A nanobody against a nucleotidyltransferase family protein from Oligoflexus

Target sequence: MAIKISFDAQQLQEFCEEQKVKRLALFGSVLRDDFSPNSDIDVLVEFEEGQTPSLLWWPDMLERLSKIFGGRKVDLVTLKSLNPRLKPIVLAEAVNQYVQKR

Starting nanobody sequence, numbered sequentially like the target: QVQLVESGGGLVQAGGSLRLSCAASGRTSLLYPMGWFRQAPGKEREFVAAINLFDGSTYYADSVKGRFTISRDNAKNTVYLQMNSLKPEDTAVYYCAASKNGFDDNSHEALYSYWGQGTQVTVSS

None of these binders was made or tested, and every structure and binding effect described is a computed prediction.

Design 1. The binder received two swaps, leucine 30 to phenylalanine in CDR1 and serine 113 to aspartate in CDR3. The predicted verdict was reduced binding relative to the baseline, the best design so far, here the starting nanobody. Neither molecule could be placed reliably on the target, so contacts offered no explanation. Both swaps were dropped.

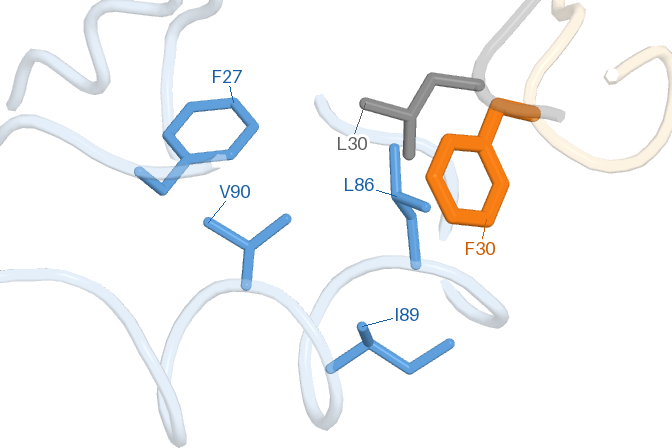
Leucine 30 to phenylalanine is shown with the old side chain gray, the new one orange, and target Phe27, Leu86, Ile89 and Val90 blue. Here and below, any dashes link polar atoms that lie close in one sampled model; only those that persist from model to model count as bonds in the text.

Design 2. Lysine 100 in CDR3 was changed to tryptophan. The model suggested that this variant might well bind less tightly than the baseline. A flexible, positively charged side chain had given way to a bulky neutral one, but the binding geometry was uncertain both before and after. Lys100 stayed.

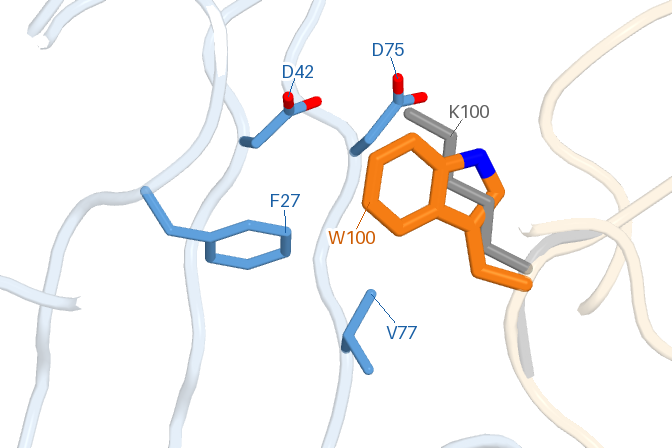
Lysine 100 to tryptophan is shown with target Phe27, Asp42, Asp75 and Val77.

Design 3. Glycine 102 in CDR3 was changed to tryptophan. The expected affinity exceeded that of the baseline. A credible binding arrangement now emerged, in which the backbone of Trp102 formed a hydrogen bond with the backbone of target Ser81. The indole ring had no evident partner, so the benefit may have come from restricting a loop that glycine had left flexible. This design became the baseline.

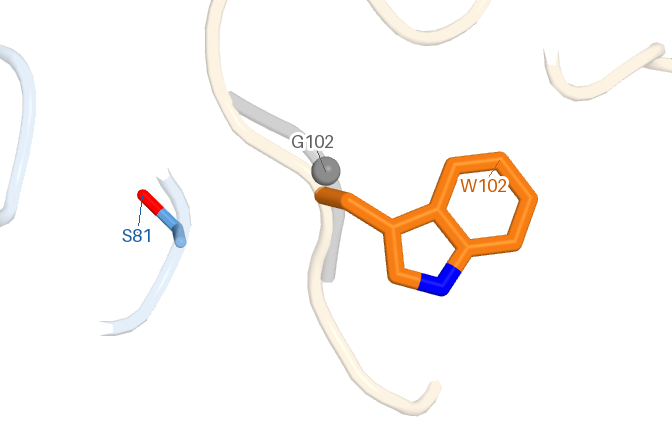
Glycine 102 to tryptophan is shown with target Ser81.

Design 4. Tyrosine 32 to tryptophan in CDR1 was combined with lysine 100 to methionine. The variant was predicted to bind far less strongly than the baseline. Tyr32 had rested against target Leu82 and Asn83, while Lys100 had formed salt bridges with target Asp42 and Asp75 and lain against Val77. The variant had no dependable placement. Losing the positive charge beside the aspartates was a plausible cause, as was crowding by the larger ring, but the two could not be separated. Neither swap was kept.

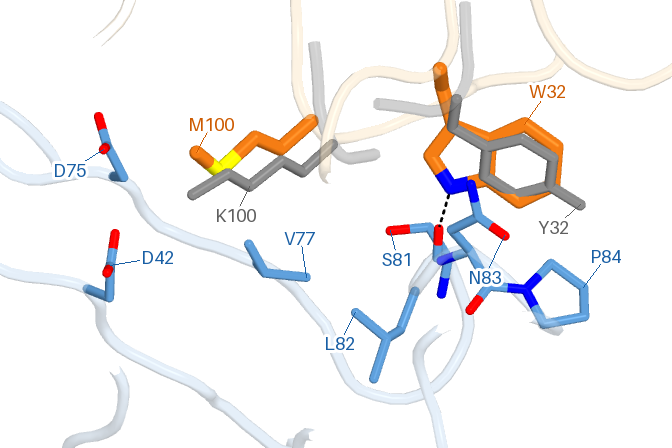
Tyrosine 32 to tryptophan and lysine 100 to methionine are shown with target Asp42, Asp75, Val77, Leu82 and Asn83.

Design 5. Lysine 100 was changed to arginine. The computed verdict was sharply reduced binding. The charge that had paired with target Asp42 and Asp75 was preserved, yet the nanobody could no longer be positioned with confidence. Charge alone therefore seemed insufficient, and the site may have suited lysine's compact amino group better than arginine's broad guanidinium. The baseline stood.

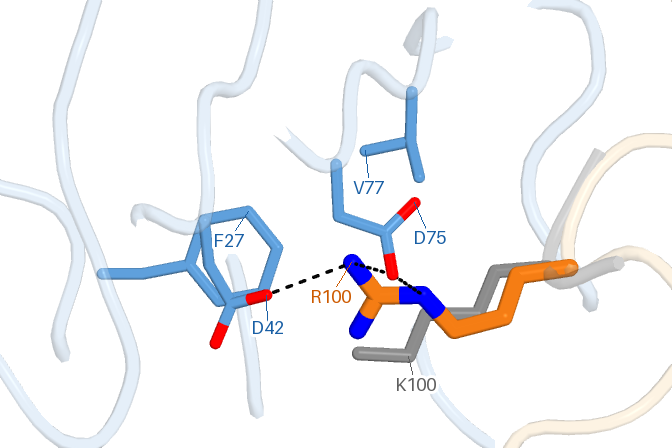
Lysine 100 to arginine is shown with target Phe27, Asp42, Asp75 and Val77.

Design 6. Phenylalanine 54 in CDR2 was changed to asparagine. By prediction, this variant might well bind about as tightly as the baseline. Phe54 had lain against target Asn83 and Arg85, whereas the smaller, polar Asn54 reached only Asn83. The aromatic ring apparently contributed little on this polar patch. With no clear gain, the swap was set aside.

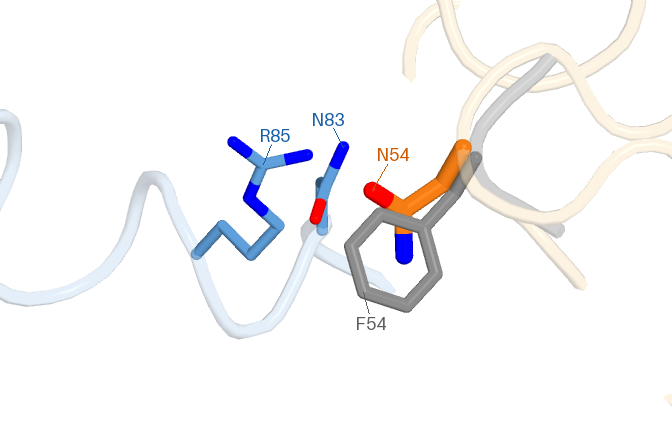
Phenylalanine 54 to asparagine is shown with target Asn83 and Arg85.

Design 7. Serine 113 was changed to aspartate, this time by itself. The modelled affinity trailed far behind that of the baseline. Ser113 had hydrogen bonded to target Asp75 and, through its backbone, to target Lys73. With Asp113, no reliable complex was obtained. A hydroxyl can donate a hydrogen bond to a carboxylate, whereas a second carboxylate would probably repel it. Ser113 was retained.

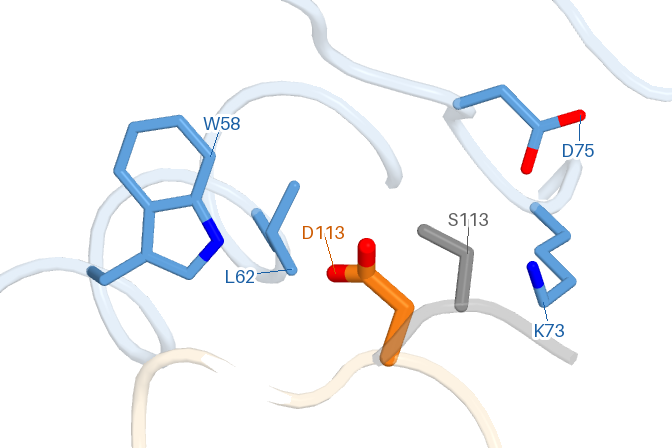
Serine 113 to aspartate is shown with target Trp58, Leu62, Lys73 and Asp75.

Design 8. Serine 29 to arginine in CDR1 was combined with phenylalanine 54 to leucine. The variant was predicted to bind more strongly than the baseline. Ser29 had only grazed target Leu86, but the long, positive Arg29 formed a salt bridge with target Glu93. Leu54 kept the contacts with target Asn83 and Arg85 and added Pro84, which the binder's Tyr32 now also touched. Either the new charge pair or a closer fit around the proline could have helped. Both swaps were carried into the new baseline.

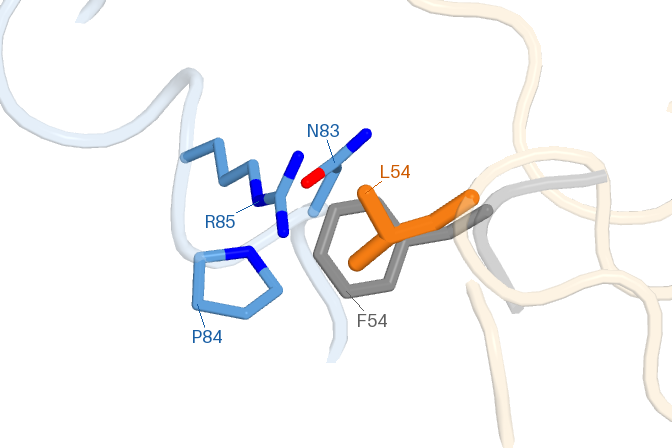
Phenylalanine 54 to leucine is shown with target Asn83, Pro84 and Arg85.

Design 9. Tryptophan 102 to glutamine was combined with serine 113 to asparagine. The predicted verdict was greatly reduced binding. The baseline had hydrogen bonds from Trp102 to the backbone of target Ser81 and from Ser113 to target Lys73 and Asp75, whereas the variant's position on the target was unresolved. Glutamine and asparagine could in principle make similar bonds, so loop shape or side-chain size may have mattered. Neither swap could be blamed individually, and both were discarded.

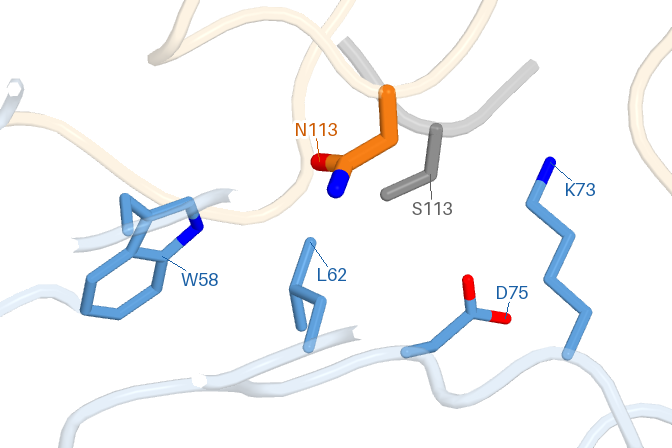
Serine 113 to asparagine is shown with target Trp58, Leu62, Lys73 and Asp75.

Design 10. Lysine 100 to arginine was tried again, on the baseline that now carried Arg29 and Leu54. The calculation suggested that this variant might well bind less tightly. Arg100 preserved the salt bridges with target Asp42 and Asp75, but leaned against Phe27 instead of Asp75 and Val77. The binder's Leu30 also lost its contacts with target Phe27 and Val90. The larger head group seemed to satisfy the charges at the expense of neighboring hydrophobic packing. Lysine was kept.

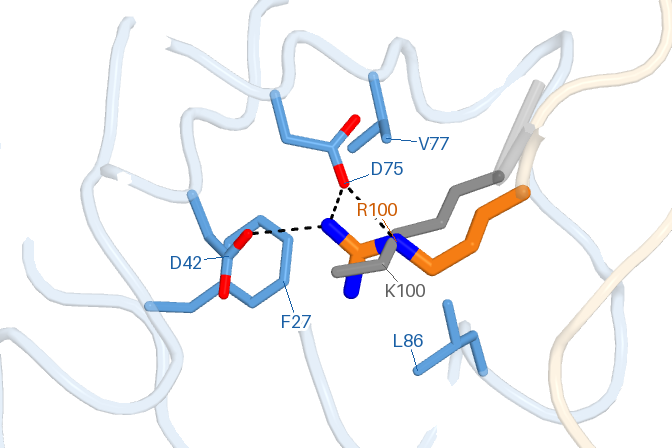
Lysine 100 to arginine is shown with target Phe27, Asp42, Asp75, Val77 and Leu86.

Design 11. Asparagine 101 in CDR3 was changed to methionine. The expected affinity roughly equaled that of the baseline. Asn101 had hydrogen bonded to target Ser81 and to the backbone of Leu76 and Thr78. Met101 gave up these bonds, stayed against Val77 and Ser81, and reached Trp58.

Elsewhere, the backbones of binder Leu30 and Leu31 gained hydrogen bonds to target Asn83, while binder Arg29 came near the like charge of target Arg85. Leu30 parted from target Phe27 and Val90, and Leu54 from Asn83. Gains and losses apparently cancelled, and the baseline stood.

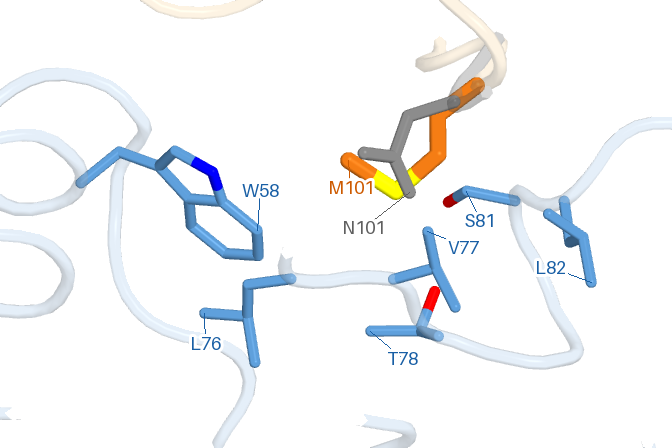
Asparagine 101 to methionine is shown with target Trp58, Leu76, Val77, Thr78 and Ser81.

Design 12. Asparagine 101 was changed to tyrosine. The variant was predicted to bind much less strongly than the baseline, and it found no convincing position on the target. Since methionine had been tolerated without asparagine's hydrogen bonds, their loss alone was an unlikely explanation. More probably, a rigid ring did not fit the space beside target Val77 and Ser81. Asn101 remained.

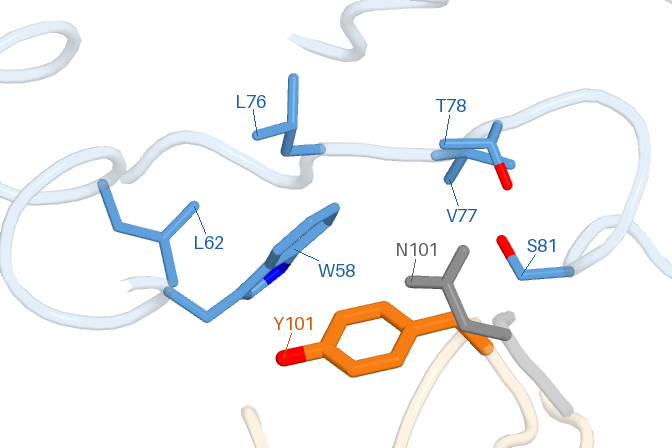
Asparagine 101 to tyrosine is shown with target Trp58, Leu76, Val77, Thr78 and Ser81.

Design 13. Serine 113 was changed to arginine. The computed verdict was reduced binding. Arg113 kept the backbone hydrogen bond to target Lys73, lay against Leu62 and Lys73, and bonded to the backbone of Val74. However, it lost serine's bond to Asp75 and brought a positive charge close to that of Lys73, while the binder's Leu30 left target Val90. With target charges of both signs nearby, a small neutral hydroxyl seemed to suit this position better than either aspartate or arginine. The swap was dropped.

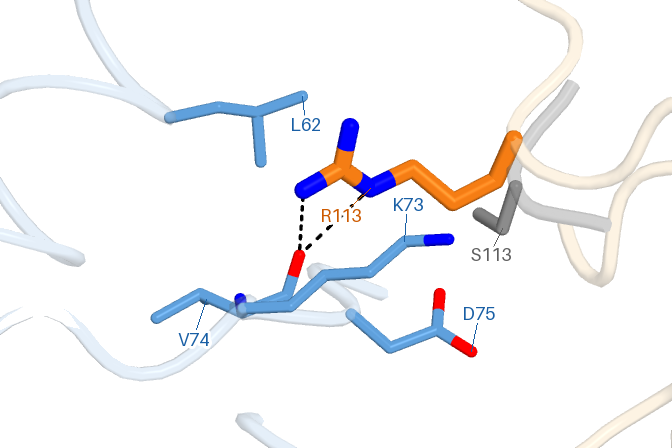
Serine 113 to arginine is shown with target Leu62, Lys73, Val74 and Asp75.

Design 14. Phenylalanine 103 in CDR3 was changed to tyrosine. According to the model, this variant might well bind far less tightly than the baseline. Phe103 had nestled against target Leu55, Trp58 and Ser81, but with Tyr103 the arrangement of the complex became uncertain. The only addition was a hydroxyl, which may have lacked room or a bonding partner in this largely hydrophobic site. Phe103 was retained.

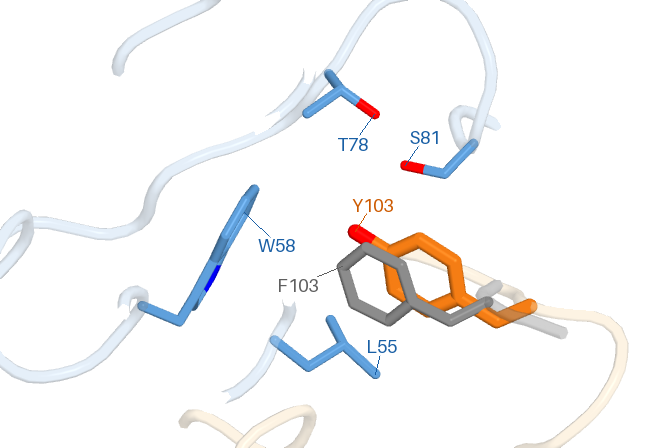
Phenylalanine 103 to tyrosine is shown with target Leu55, Trp58, Thr78 and Ser81.

Design 15. Alanine 110 in CDR3 was changed to tyrosine. The predicted affinity far exceeded that of the baseline. Ala110 had touched only target Pro59, whereas Tyr110 covered both Trp58 and Pro59 on the same helix. Aromatic rings sit well against tryptophan and proline, and the gain probably came from burying nonpolar surface that a methyl group could not reach. This design became the baseline.

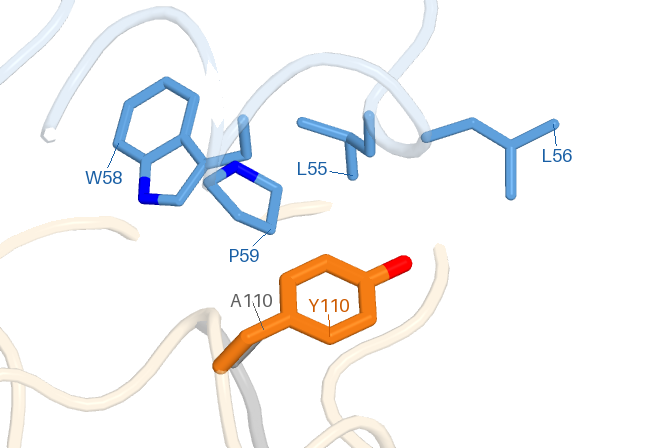
Alanine 110 to tyrosine is shown with target Leu55, Leu56, Trp58 and Pro59.

Design 16. Tyrosine 110 to lysine was combined with leucine 111 to glycine, also in CDR3. The variant was predicted to bind far less strongly than the baseline. Lys110 lay against target Leu55 and Pro59 but no longer Trp58. Leu111 had covered Leu55 and Trp58, whereas Gly111 merely brushed Leu55.

The binder's Phe103 also lost contact with target Ser81, and Ser113 lost its bond to target Asp75. A new hydrogen bond from the backbone of binder Gln1 to target Asp40 evidently did not compensate. Together, the swaps appeared to strip the hydrophobic cover from Trp58, although their separate shares were unknown. Neither was kept.

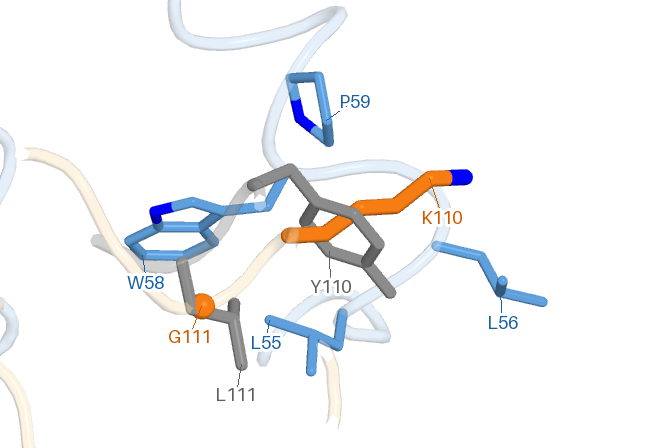
Tyrosine 110 to lysine and leucine 111 to glycine are shown with target Leu55, Leu56, Trp58 and Pro59.

Design 15 was the best overall, carrying serine 29 to arginine, phenylalanine 54 to leucine, glycine 102 to tryptophan and alanine 110 to tyrosine. It was predicted to bind far better than the starting nanobody, with moderate confidence in the interface. The salt bridge between Arg29 and target Glu93 did not appear in its model, and binder Arg27 sat near the like charge of target Arg32.

Final sequence: QVQLVESGGGLVQAGGSLRLSCAASGRTRLLYPMGWFRQAPGKEREFVAAINLLDGSTYYADSVKGRFTISRDNAKNTVYLQMNSLKPEDTAVYYCAASKNWFDDNSHEYLYSYWGQGTQVTVSS

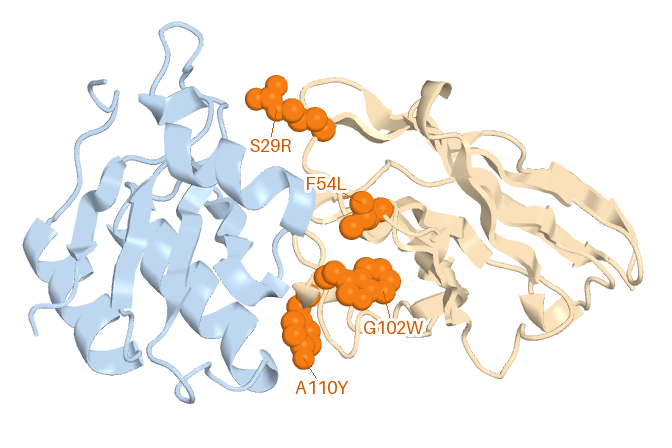
The whole final complex is shown with the target pale blue, the binder pale orange, and the side chains that differ from the start as orange spheres.

For this target, the predictions favored an interface carried mainly by CDR3. The helical patch of target Leu55, Trp58 and Pro59 was best covered by large hydrophobic or aromatic side chains: Phe103, Tyr110 and Leu111. Target Asp42 and Asp75 called for lysine at binder position 100, with Ser113 and Tyr114 also hydrogen bonding to Asp75. Near target Ser81, position 101 accepted asparagine or flexible methionine, and position 102 did best as tryptophan. Outside CDR3, Leu30 met the nonpolar Phe27, Leu86 and Val90 of the target, while Tyr32 and the more permissive position 54 lay around target Asn83 and Pro84.

The predictions argued against replacing Lys100, even with arginine, and against an aromatic ring at 101, an added hydroxyl at 103, a charge of either sign at 113, or removing the hydrophobic bulk at 110 and 111 together.